# Edits to an antibody Fv against a LAGLIDADG homing endonuclease

The target was a LAGLIDADG homing endonuclease domain-containing protein from Agaricomycetes fungi, possibly represented here by a single domain. Enzymes of this family cut DNA at long recognition sequences.

Target sequence: MNKALKEMLVGVILGDAHIKKTGLNKAFISFEQSIKKLDYLNHLLTITKNEGLSLMNDKLREYTRTDLRNSSISQSGYFRTHSIEQLKPIADLFLDYSGKKVIPLNIAEHLTPRSLAFWIMDDGQHVKNGGLTLCTTPP

The site centred on a largely hydrophobic helix running from P113 to M121, followed by a loop carrying the acidic D122 and D123. Beside it lay K37, D39, Y40 and H43, along with a nonpolar patch that included I103, I107, A108, L111 and L134.

The binder was an antibody Fv. Its heavy-chain residues are prefixed H: and its light-chain residues L:, while target residues have no prefix. Numbering is sequential along each chain and follows no antibody scheme.

Starting design: VH: DVQLQESGPSLVKPSQTLSLTCSVTGDSRRNLALSWIRKFPGNRLEYMGYVFILGYTFYNPSLKSRISITRDTSKNQYYLDLNSVTTEDTATYYCANRSLIYWGQGTLVTVSA VL: DIVLTQSPATLSVTPGNSVSLSCRASQSIDFFLHWYQQKSHESPRLLIKYNSLLESGIPSRFRGRGRGTRFRLSINSVETEDFGMYFCQQFLDLPFTFGGGTKLEIK

Predicted complex (target, then binder):
Amino acid sequence: MNKALKEMLVGVILGDAHIKKTGLNKAFISFEQSIKKLDYLNHLLTITKNEGLSLMNDKLREYTRTDLRNSSISQSGYFRTHSIEQLKPIADLFLDYSGKKVIPLNIAEHLTPRSLAFWIMDDGQHVKNGGLTLCTTPP
Amino acid sequence: DVQLQESGPSLVKPSQTLSLTCSVTGDSRRNLALSWIRKFPGNRLEYMGYVFILGYTFYNPSLKSRISITRDTSKNQYYLDLNSVTTEDTATYYCANRSLIYWGQGTLVTVSA
Amino acid sequence: DIVLTQSPATLSVTPGNSVSLSCRASQSIDFFLHWYQQKSHESPRLLIKYNSLLESGIPSRFRGRGRGTRFRLSINSVETEDFGMYFCQQFLDLPFTFGGGTKLEIK
């Protein structure tokens, strides 16, 4: 995995991107942003294509969700990769044994200024509980 | 929906340590990092650094070993310490959230004998 | 450090006219640029993030464009509430840096 791709993936996985292991040796990443940020999501799609990840969809898909309690409607853009072996190392970094997203204790080894730039773009609007667990308990 | 407020002394003598507190409210969702920024007389803005939830920090090299940014997770408070201040450290000091969207109101600190 | 150069330092305009503010980076920052407005004795207010994304609650007369090393903030039909300081800020590389600002004032 080249450095530029890893830097982006670290930033977006710390933020709003969803990563999931599939089978023994594969993973996929999905990207979702509010419809108000479609230009940014298109930039993420372009970077992901240019860095050589196999994509399930080569253009954005729009997604509408209704909250059952109050019938509010939200709209998002979405794309994802195929399930590929290339993503297993980064999935291992961010997913615990049960598949729950965690911040690794060694995150400082992976967090670069460029990673931080992508993370800054994600203000956490739509993935507040998107599986990211903070490791706050000492050994 | 996040509120930030700086507090601390408005006057500090040269060679002393400037110490400020940032209190964060309304950010019950996640609080992964907090930044400090200052504005000098003459409208120059300088990014000072951040502290990340796991204790990792970045400090602007222009501040070298004079700066310390820490947090108290039990109080949801963040602290700036700037050692050995001079009159050149006179500025308005701001704290801001990770995305630099929410800024505190700022506090003017004057360094004067 | 990445240096951001804003021009002009001061821009005088009659309300109702349109203006364009310049920010130039010493090296490519792709789209990783914010624009802030700051009025006297207030904290900076984010206008535009990631070069072109209008922050919630900001009027559509504000528009950002550019890429790489050259960026512009446009204000169509300036209103009296728009006078104040404008700063660009890069967030691609640490330390984050700000431009020296452009003062927008009434002509």
């Amino acid at each position: 995995m080249n450095k530029a791709l890893k830097e982006m993936l670290v930033g977006v996985i710390l933020g709003d991107a969803h990563i999931k292991k599939t089978g023994l040796n594969k993973a996929f990443i999905s990207f979702e942003q509010s419809i108000k940020k479609l230009d940014y999501l298109n930039h993420l799609l372009t970077i992901t294509k240019n860095e050589g990840l196999s994509l399930m969809n080569d253009k954005l898909r729009e997604y509408t969700r209704t909250d059952l309690r109050n019938s509010s409607i939200s709209q998002s853009g979405y794309f994802r990769t195929h399930s590929i072996e290339q993503l297993k190392p980064i999935a291992d970094l961010f997913l615990d044994y049960s598949g729950k997203k965690v911040i690794p204790l060694n995150i400082a080894e992976h967090l670069t200024p460029r990673s931080l730039a992508f993370w800054i773009m994600d203000d956490g609007q739509h993935v507040k509980n998107g599986g990211l667990t903070l490791c706050t308990t000492p050994p | 929906d996040v509120q930030l407020q700086e507090s601390g002394p408005s006057l500090v003598k040269p060679s002393q340590t400037l110490s400020l507190t940032c209190s964060v409210t309304g950010d019950s969702r996640r609080n992964l990092a907090l930044s400090w920024i200052r504005k000098f007389p003459g409208n120059r803005l300088e990014y000072m650094g951040y502290v990340f939830i796991l204790g990792y920090t970045f400090y602007n090299p222009s501040l070298k070993s004079r700066i310390s940014i820490t947090r108290d997770t039990s109080k949801n408070q963040y602290y700036l310490d700037l050692n050995s201040v001079t009159t050149e450290d006179t500025a308005t000091y701001y704290c801001a959230n990770r995305s630099l969207i929410y800024w505190g109101q700022g506090t003017l600190v004057t360094v004067s004998a | 450090d990445i240096v951001l150069t804003q021009s002009p330092a001061t821009l005088s305009v009659t309300p109702g006219n349109s203006v364009s503010l310049s920010c130039r980076a010493s090296q490519s920052i792709d789209f990783f640029l914010h624009w802030y407005q700051q009025k006297s004795h207030e904290s900076p207010r984010l206008l535009i993030k990631y070069n072109s994304l209008l922050e919630s609650g900001i009027p559509s007369r504000f528009r950002g464009r550019g890429r790489g090393t050259r960026f512009r903030l446009s204000i169509n039909s300036v209103e009296t509430e728009d006078f104040g300081m404008y700063f660009c800020q890069q967030f691609l590389d640490l330390p984050f840096t700000f431009g020296g600002g452009t003062k927008l004032e009434i002509k």

Each variant was made from the working design, the best up to that point, and compared with it. All structures and changes in binding were computed, and none was checked by experiment.

## L:K49E

L:K49E caused a large decrease in predicted affinity. The framework lysine had formed a salt bridge with D123 while sitting near the like-charged K37. With glutamate, the complex could not be modelled reliably. Reversing the charge might have suited K37, but it would also put an acid beside D123, which may have been the greater cost.

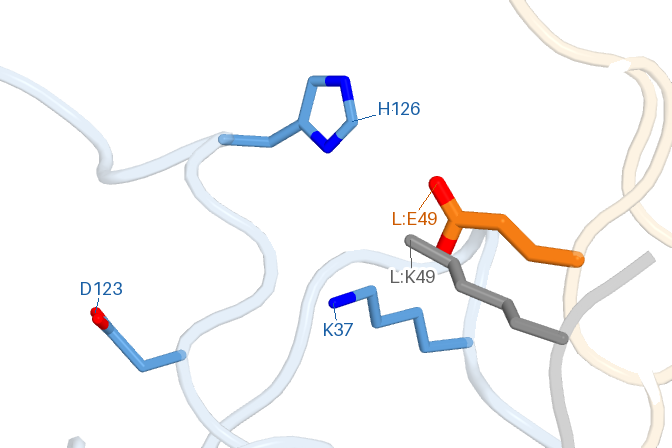
L:K49E near target K37, D123 and H126, with the old side chain in gray, the new one in orange and target residues in blue. Dashes in these pictures mark polar contacts in a single prediction; the text goes by what most predictions agree on, which may be fewer bonds.

## L:L92P

The calculation strongly disfavored L:L92P. This CDR-L3 leucine had only grazed P113, R114 and A117, and the variant had no dependable binding pose. Such light contacts hardly explain the result. Proline restricts the backbone and removes an amide hydrogen, so it may have distorted the loop that also held L:F91, L:L94 and L:F96 against the central helix.

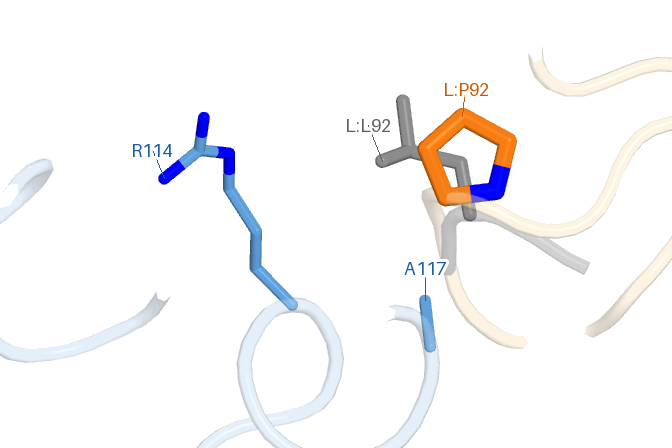
L:L92P shown with target R114 and A117.

## L:F91L

With L:F91L, the design ranked lower. The CDR-L3 phenylalanine had rested on A117, I120 and M121, and the leucine variant could not be placed on the target with confidence. Leucine is also hydrophobic, but it probably lacked the reach and broad face needed to cover residues on successive helical turns.

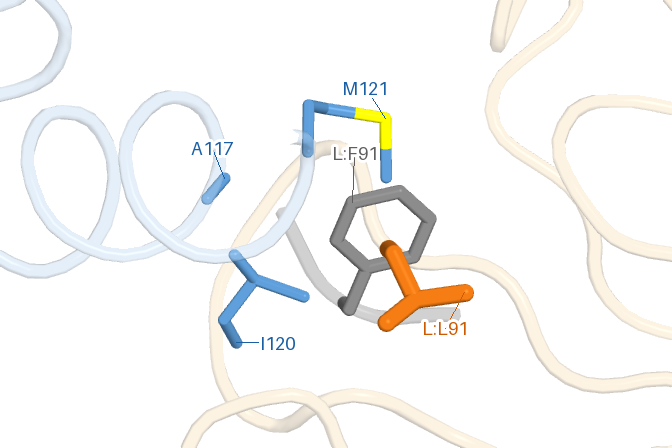
L:F91L beside target A117, I120 and M121.

## H:R29I

Predicted affinity fell sharply with H:R29I. The CDR-H1 arginine had packed against K128 despite their shared positive charge, and isoleucine left the binding pose uncertain. Removing an apparent repulsion therefore did not help. The long side chain may have supplied useful packing or supported the loop's shape, though the contacts did not settle this.

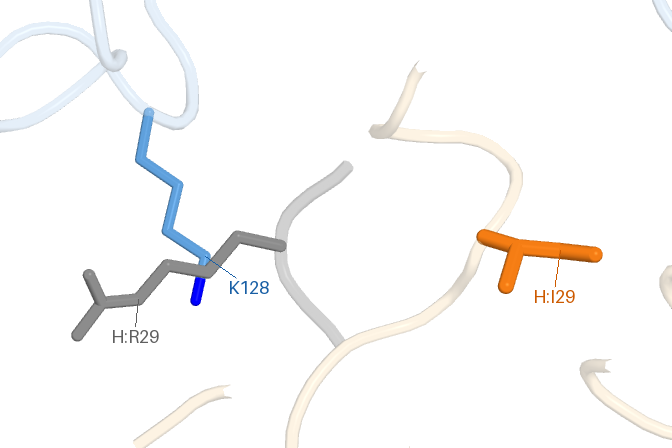
H:R29I near target K128, with the variant superimposed on the earlier design's pose.

## L:I29V

L:I29V ranked higher and became the working design. Neither isoleucine nor valine made a consistent target contact from this CDR-L1 position, so the contacts did not explain the gain. Removing one carbon might have adjusted the loop that presented L:F31 to H43 and L:F32 to A117 and F118.

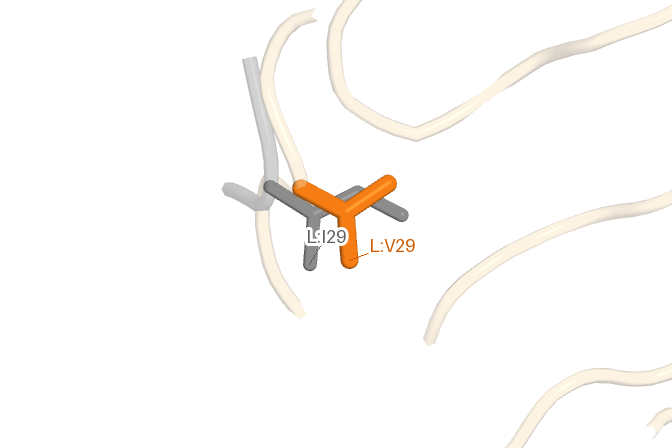
L:I29V, with no target residue near enough to be drawn.

## H:Y50I

H:Y50I ranked far below the working design. The CDR-H2 tyrosine had lain against L116 on the central helix, and no trustworthy pose emerged with isoleucine. As at L:F91, an aliphatic side chain failed to stand in for a ring, suggesting that shape and size mattered beyond hydrophobicity alone.

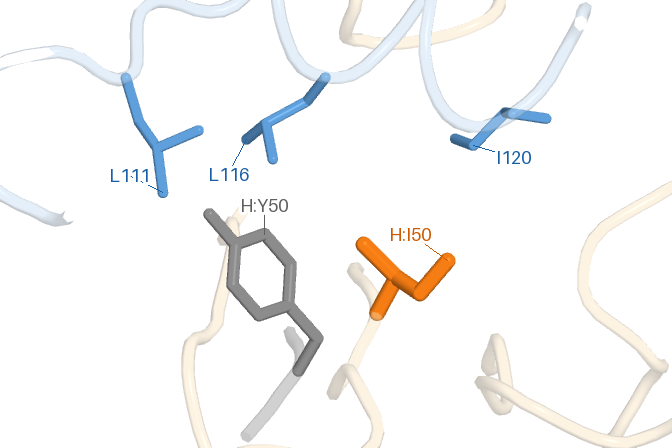
H:Y50I alongside target L111, L116 and I120.

## H:L32N and L:K49Y

Together, H:L32N and L:K49Y increased predicted affinity, and both were carried forward. In CDR-H1, leucine had contacted I103 and W119, whereas asparagine kept only W119. In the light-chain framework, the lysine had by now lost its steady salt bridge to D123 but still sat near K37. Tyrosine removed that charge conflict and packed on K37 and M121. Elsewhere, H:F52 gained a contact with L111.

A neutral ring can lie along the hydrocarbon part of a lysine without repelling nearby D123, which could explain why tyrosine was accepted where glutamate was not. Neither edit was tested alone, however, so the gain belonged to the pair.

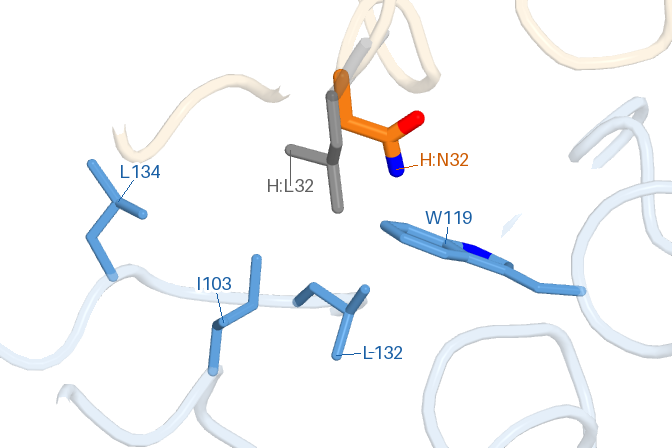
The H:L32N edit of this pair, with target I103, W119, L132 and L134.

## H:I53F

H:I53F left the ranking essentially unchanged and was not kept. The CDR-H2 isoleucine had touched L134, and phenylalanine reached both L134 and I103. Its neighbour H:L54, however, lost contact with I103. The larger ring seemed to take over existing packing, with little net benefit.

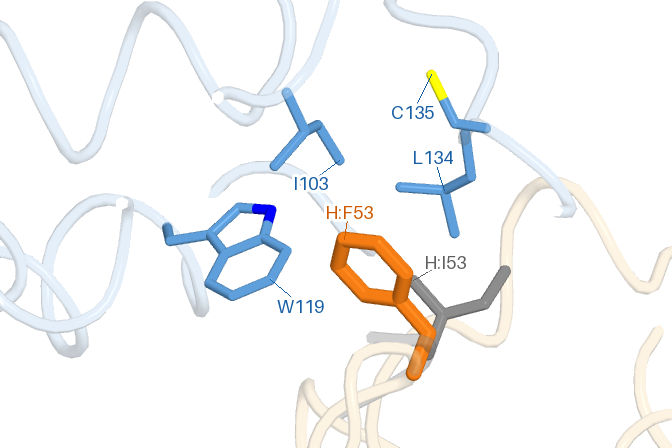
H:I53F among target I103, W119, L134 and C135.

## L:Y50M

L:Y50M was disfavored by the calculation. The CDR-L2 tyrosine had packed on Y40, H43 and M121 and formed a hydrogen bond with H43. Methionine retained Y40 and M121 but lost both interactions with H43, plausibly because it had neither the ring nor the hydroxyl.

Other contacts changed too. H:R98 gained D123 and L:F32 gained R114, while H:N32 came away from W119 and L:Y49 from K37.

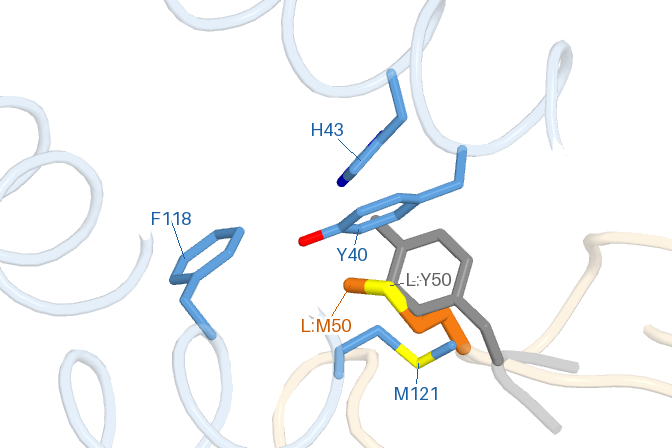
L:Y50M with target Y40, H43, F118 and M121.

## H:R98P

A steep drop in predicted affinity followed H:R98P. The CDR-H3 arginine had packed on W119 and formed hydrogen bonds to the backbone of W119 and D122. Proline still touched W119 but had no donor for those bonds, a likely reason for the loss, and it may also have strained this short loop. H:I53 picked up I103, while H:N32 lost W119 and L:F31 lost H43.

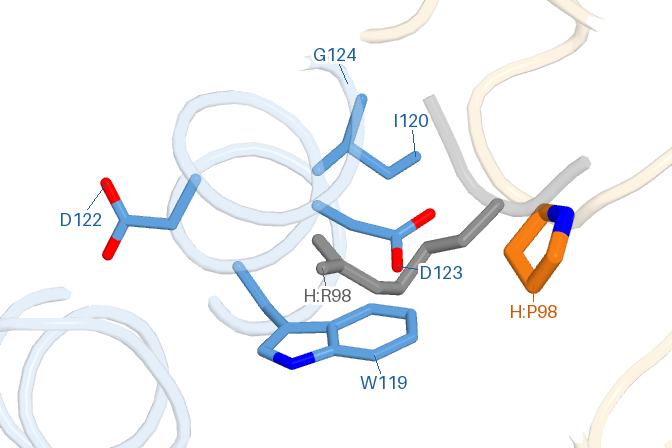
H:R98P facing target W119, I120, D122, D123 and G124.

## H:R98N and L:L53Y

The combination of H:R98N and L:L53Y ranked much lower. Previously, the arginine had bonded to the backbone of W119 and D122, and the CDR-L2 leucine had packed on K37. The variant gave no reliable pose from which to read new contacts. Asparagine may have been too short to reach the target backbone, but this variant could not separate the two edits.

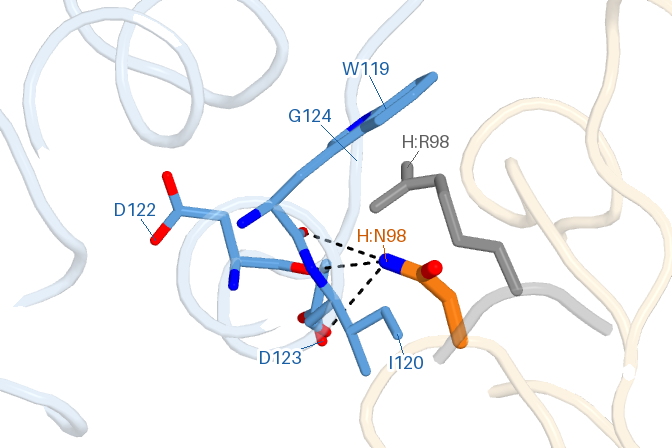
The H:R98N edit of this pair, with target W119, I120, D122, D123 and G124.

## L:L53Y

On its own, L:L53Y was heavily disfavored by the calculation. Tyrosine gave up the leucine's contact with K37, packing instead on D39 and Y40 and forming a hydrogen bond to the Y40 backbone. H:R98 gained a contact with D123, and H:N32 lost W119.

The new interactions did not compensate, perhaps because the ring was too bulky for the space beside K37. Since this edit sufficed for a large loss, the preceding pair said little about H:R98N.

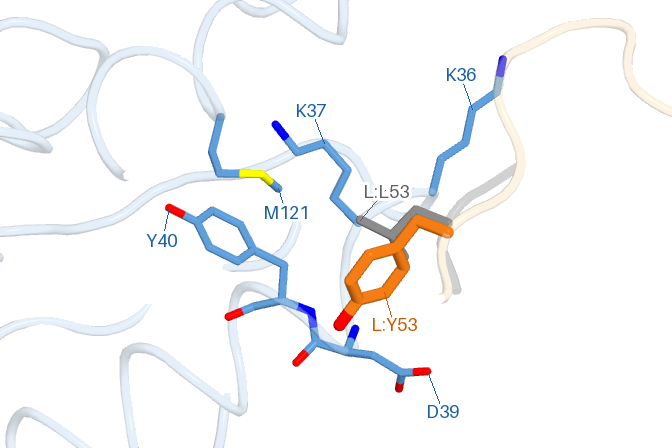
L:L53Y near target K36, K37, D39, Y40 and M121.

## H:A33L

H:A33L produced a large increase in predicted affinity and was adopted into the working design. The CDR-H1 alanine had made no consistent target contact, and leucine only brushed L116 and W119. Those contacts alone did not account for so large a gain. Leucine may have filled a gap next to the hydrophobic helix or steadied the surrounding binder side chains.

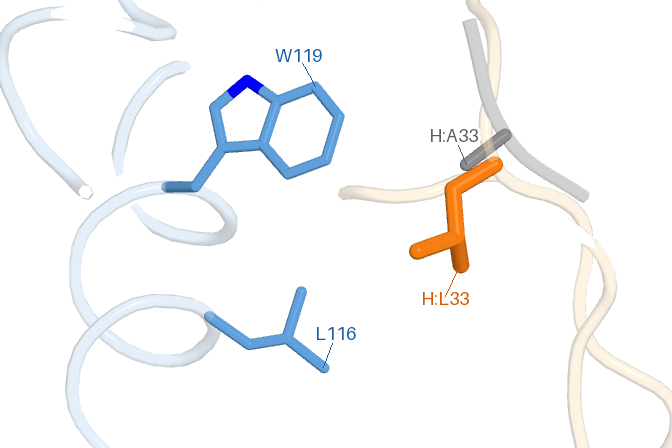
H:A33L next to target L116 and W119.

## H:R98Q

Predicted affinity decreased with H:R98Q. In the working design, arginine packed on W119 and I120 and bonded to the backbone of W119 and D122. Glutamine kept the W119 packing and gained packing and a hydrogen bond with D123, but lost I120 and both backbone bonds.

The binder also shifted on the target. H:R30 formed salt bridges with D16 and D123, and H:I53 reached I103, while L:Y49 and L:L53 left K37 and L:L92 left R114. This suggested that the arginine had helped fix the binder's orientation in a way the shorter, neutral glutamine could not.

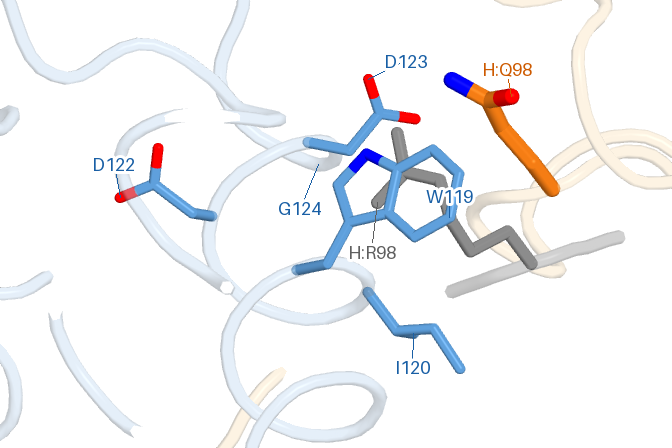
H:R98Q opposite target W119, I120, D122, D123 and G124.

## L:L53Y in the design carrying H:A33L

Repeated on the newer working design, L:L53Y ranked far lower. Tyrosine again exchanged the K37 contact for packing on D39 and Y40, this time without the backbone hydrogen bond. The similar result in both backgrounds pointed to a poor local fit for tyrosine.

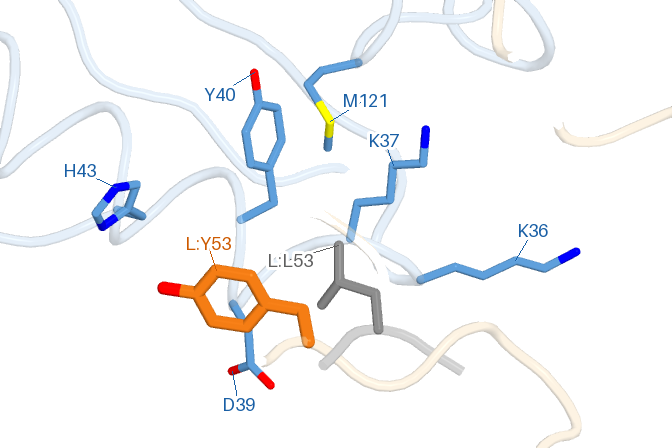
L:L53Y with target K36, K37, D39, Y40, H43 and M121.

## H:R98K and L:F91A

Pairing H:R98K with L:F91A greatly decreased predicted affinity. Lysine preserved the arginine's backbone hydrogen bonds to W119 and D122 and its packing on W119 and I120. Alanine, by contrast, only skimmed A117, where phenylalanine had covered A117, I120 and M121.

Given the earlier result for L:F91L, loss of the ring was the likelier cause. Neither edit was isolated, so lysine at H:98 remained an open question.

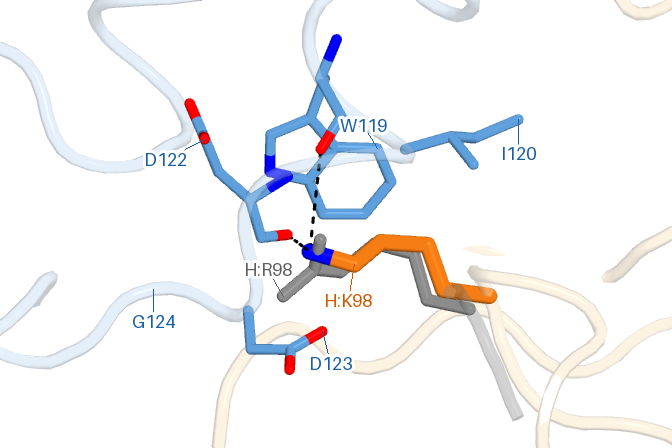
The H:R98K edit of this pair, with target W119, I120, D122, D123 and G124.

## The resulting design

The best design overall carried L:I29V, H:L32N, L:K49Y and H:A33L. It ranked far above the starting design, and its interface was predicted with confidence.

Final design: VH: DVQLQESGPSLVKPSQTLSLTCSVTGDSRRNNLLSWIRKFPGNRLEYMGYVFILGYTFYNPSLKSRISITRDTSKNQYYLDLNSVTTEDTATYYCANRSLIYWGQGTLVTVSA VL: DIVLTQSPATLSVTPGNSVSLSCRASQSVDFFLHWYQQKSHESPRLLIYYNSLLESGIPSRFRGRGRGTRFRLSINSVETEDFGMYFCQQFLDLPFTFGGGTKLEIK

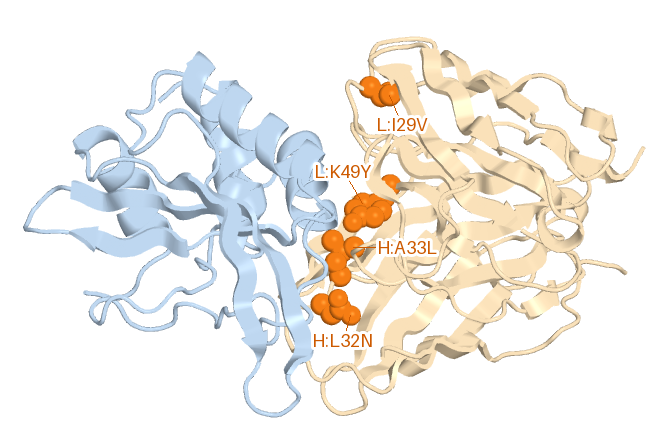
The whole final complex, with the target in pale blue, the binder in pale orange and side chains that differ from the start as orange spheres.

## What the predictions favored at this site

The predictions favored aromatic coverage of the central helix: H:Y50 on L116, L:F91 across A117, I120 and M121, and L:Y50 spanning M121, Y40 and H43 with a hydrogen bond to H43. Each ranked above its non-aromatic replacements. H:F52, H:Y56, L:F32 and L:F96 added further rings to the modelled interface but were never varied.

At the end of that helix, the calculations preferred a long, positively charged donor reaching the W119 and D122 backbone, with H:R98 the best-supported choice. Leucine was favored at H:33, beside L116 and W119, and at L:53, against K37. Valine was preferred at L:29, away from direct contact, while L:Y49 and H:N32 were supported only as a pair.

The edits to avoid, according to the predictions, were an acid at L:49 near D123, proline at L:92 or H:98, glutamine at H:98, tyrosine at L:53 and isoleucine in place of H:R29. New contacts at the edge of the site did not make up for disturbing the helix packing or the backbone hydrogen bonds.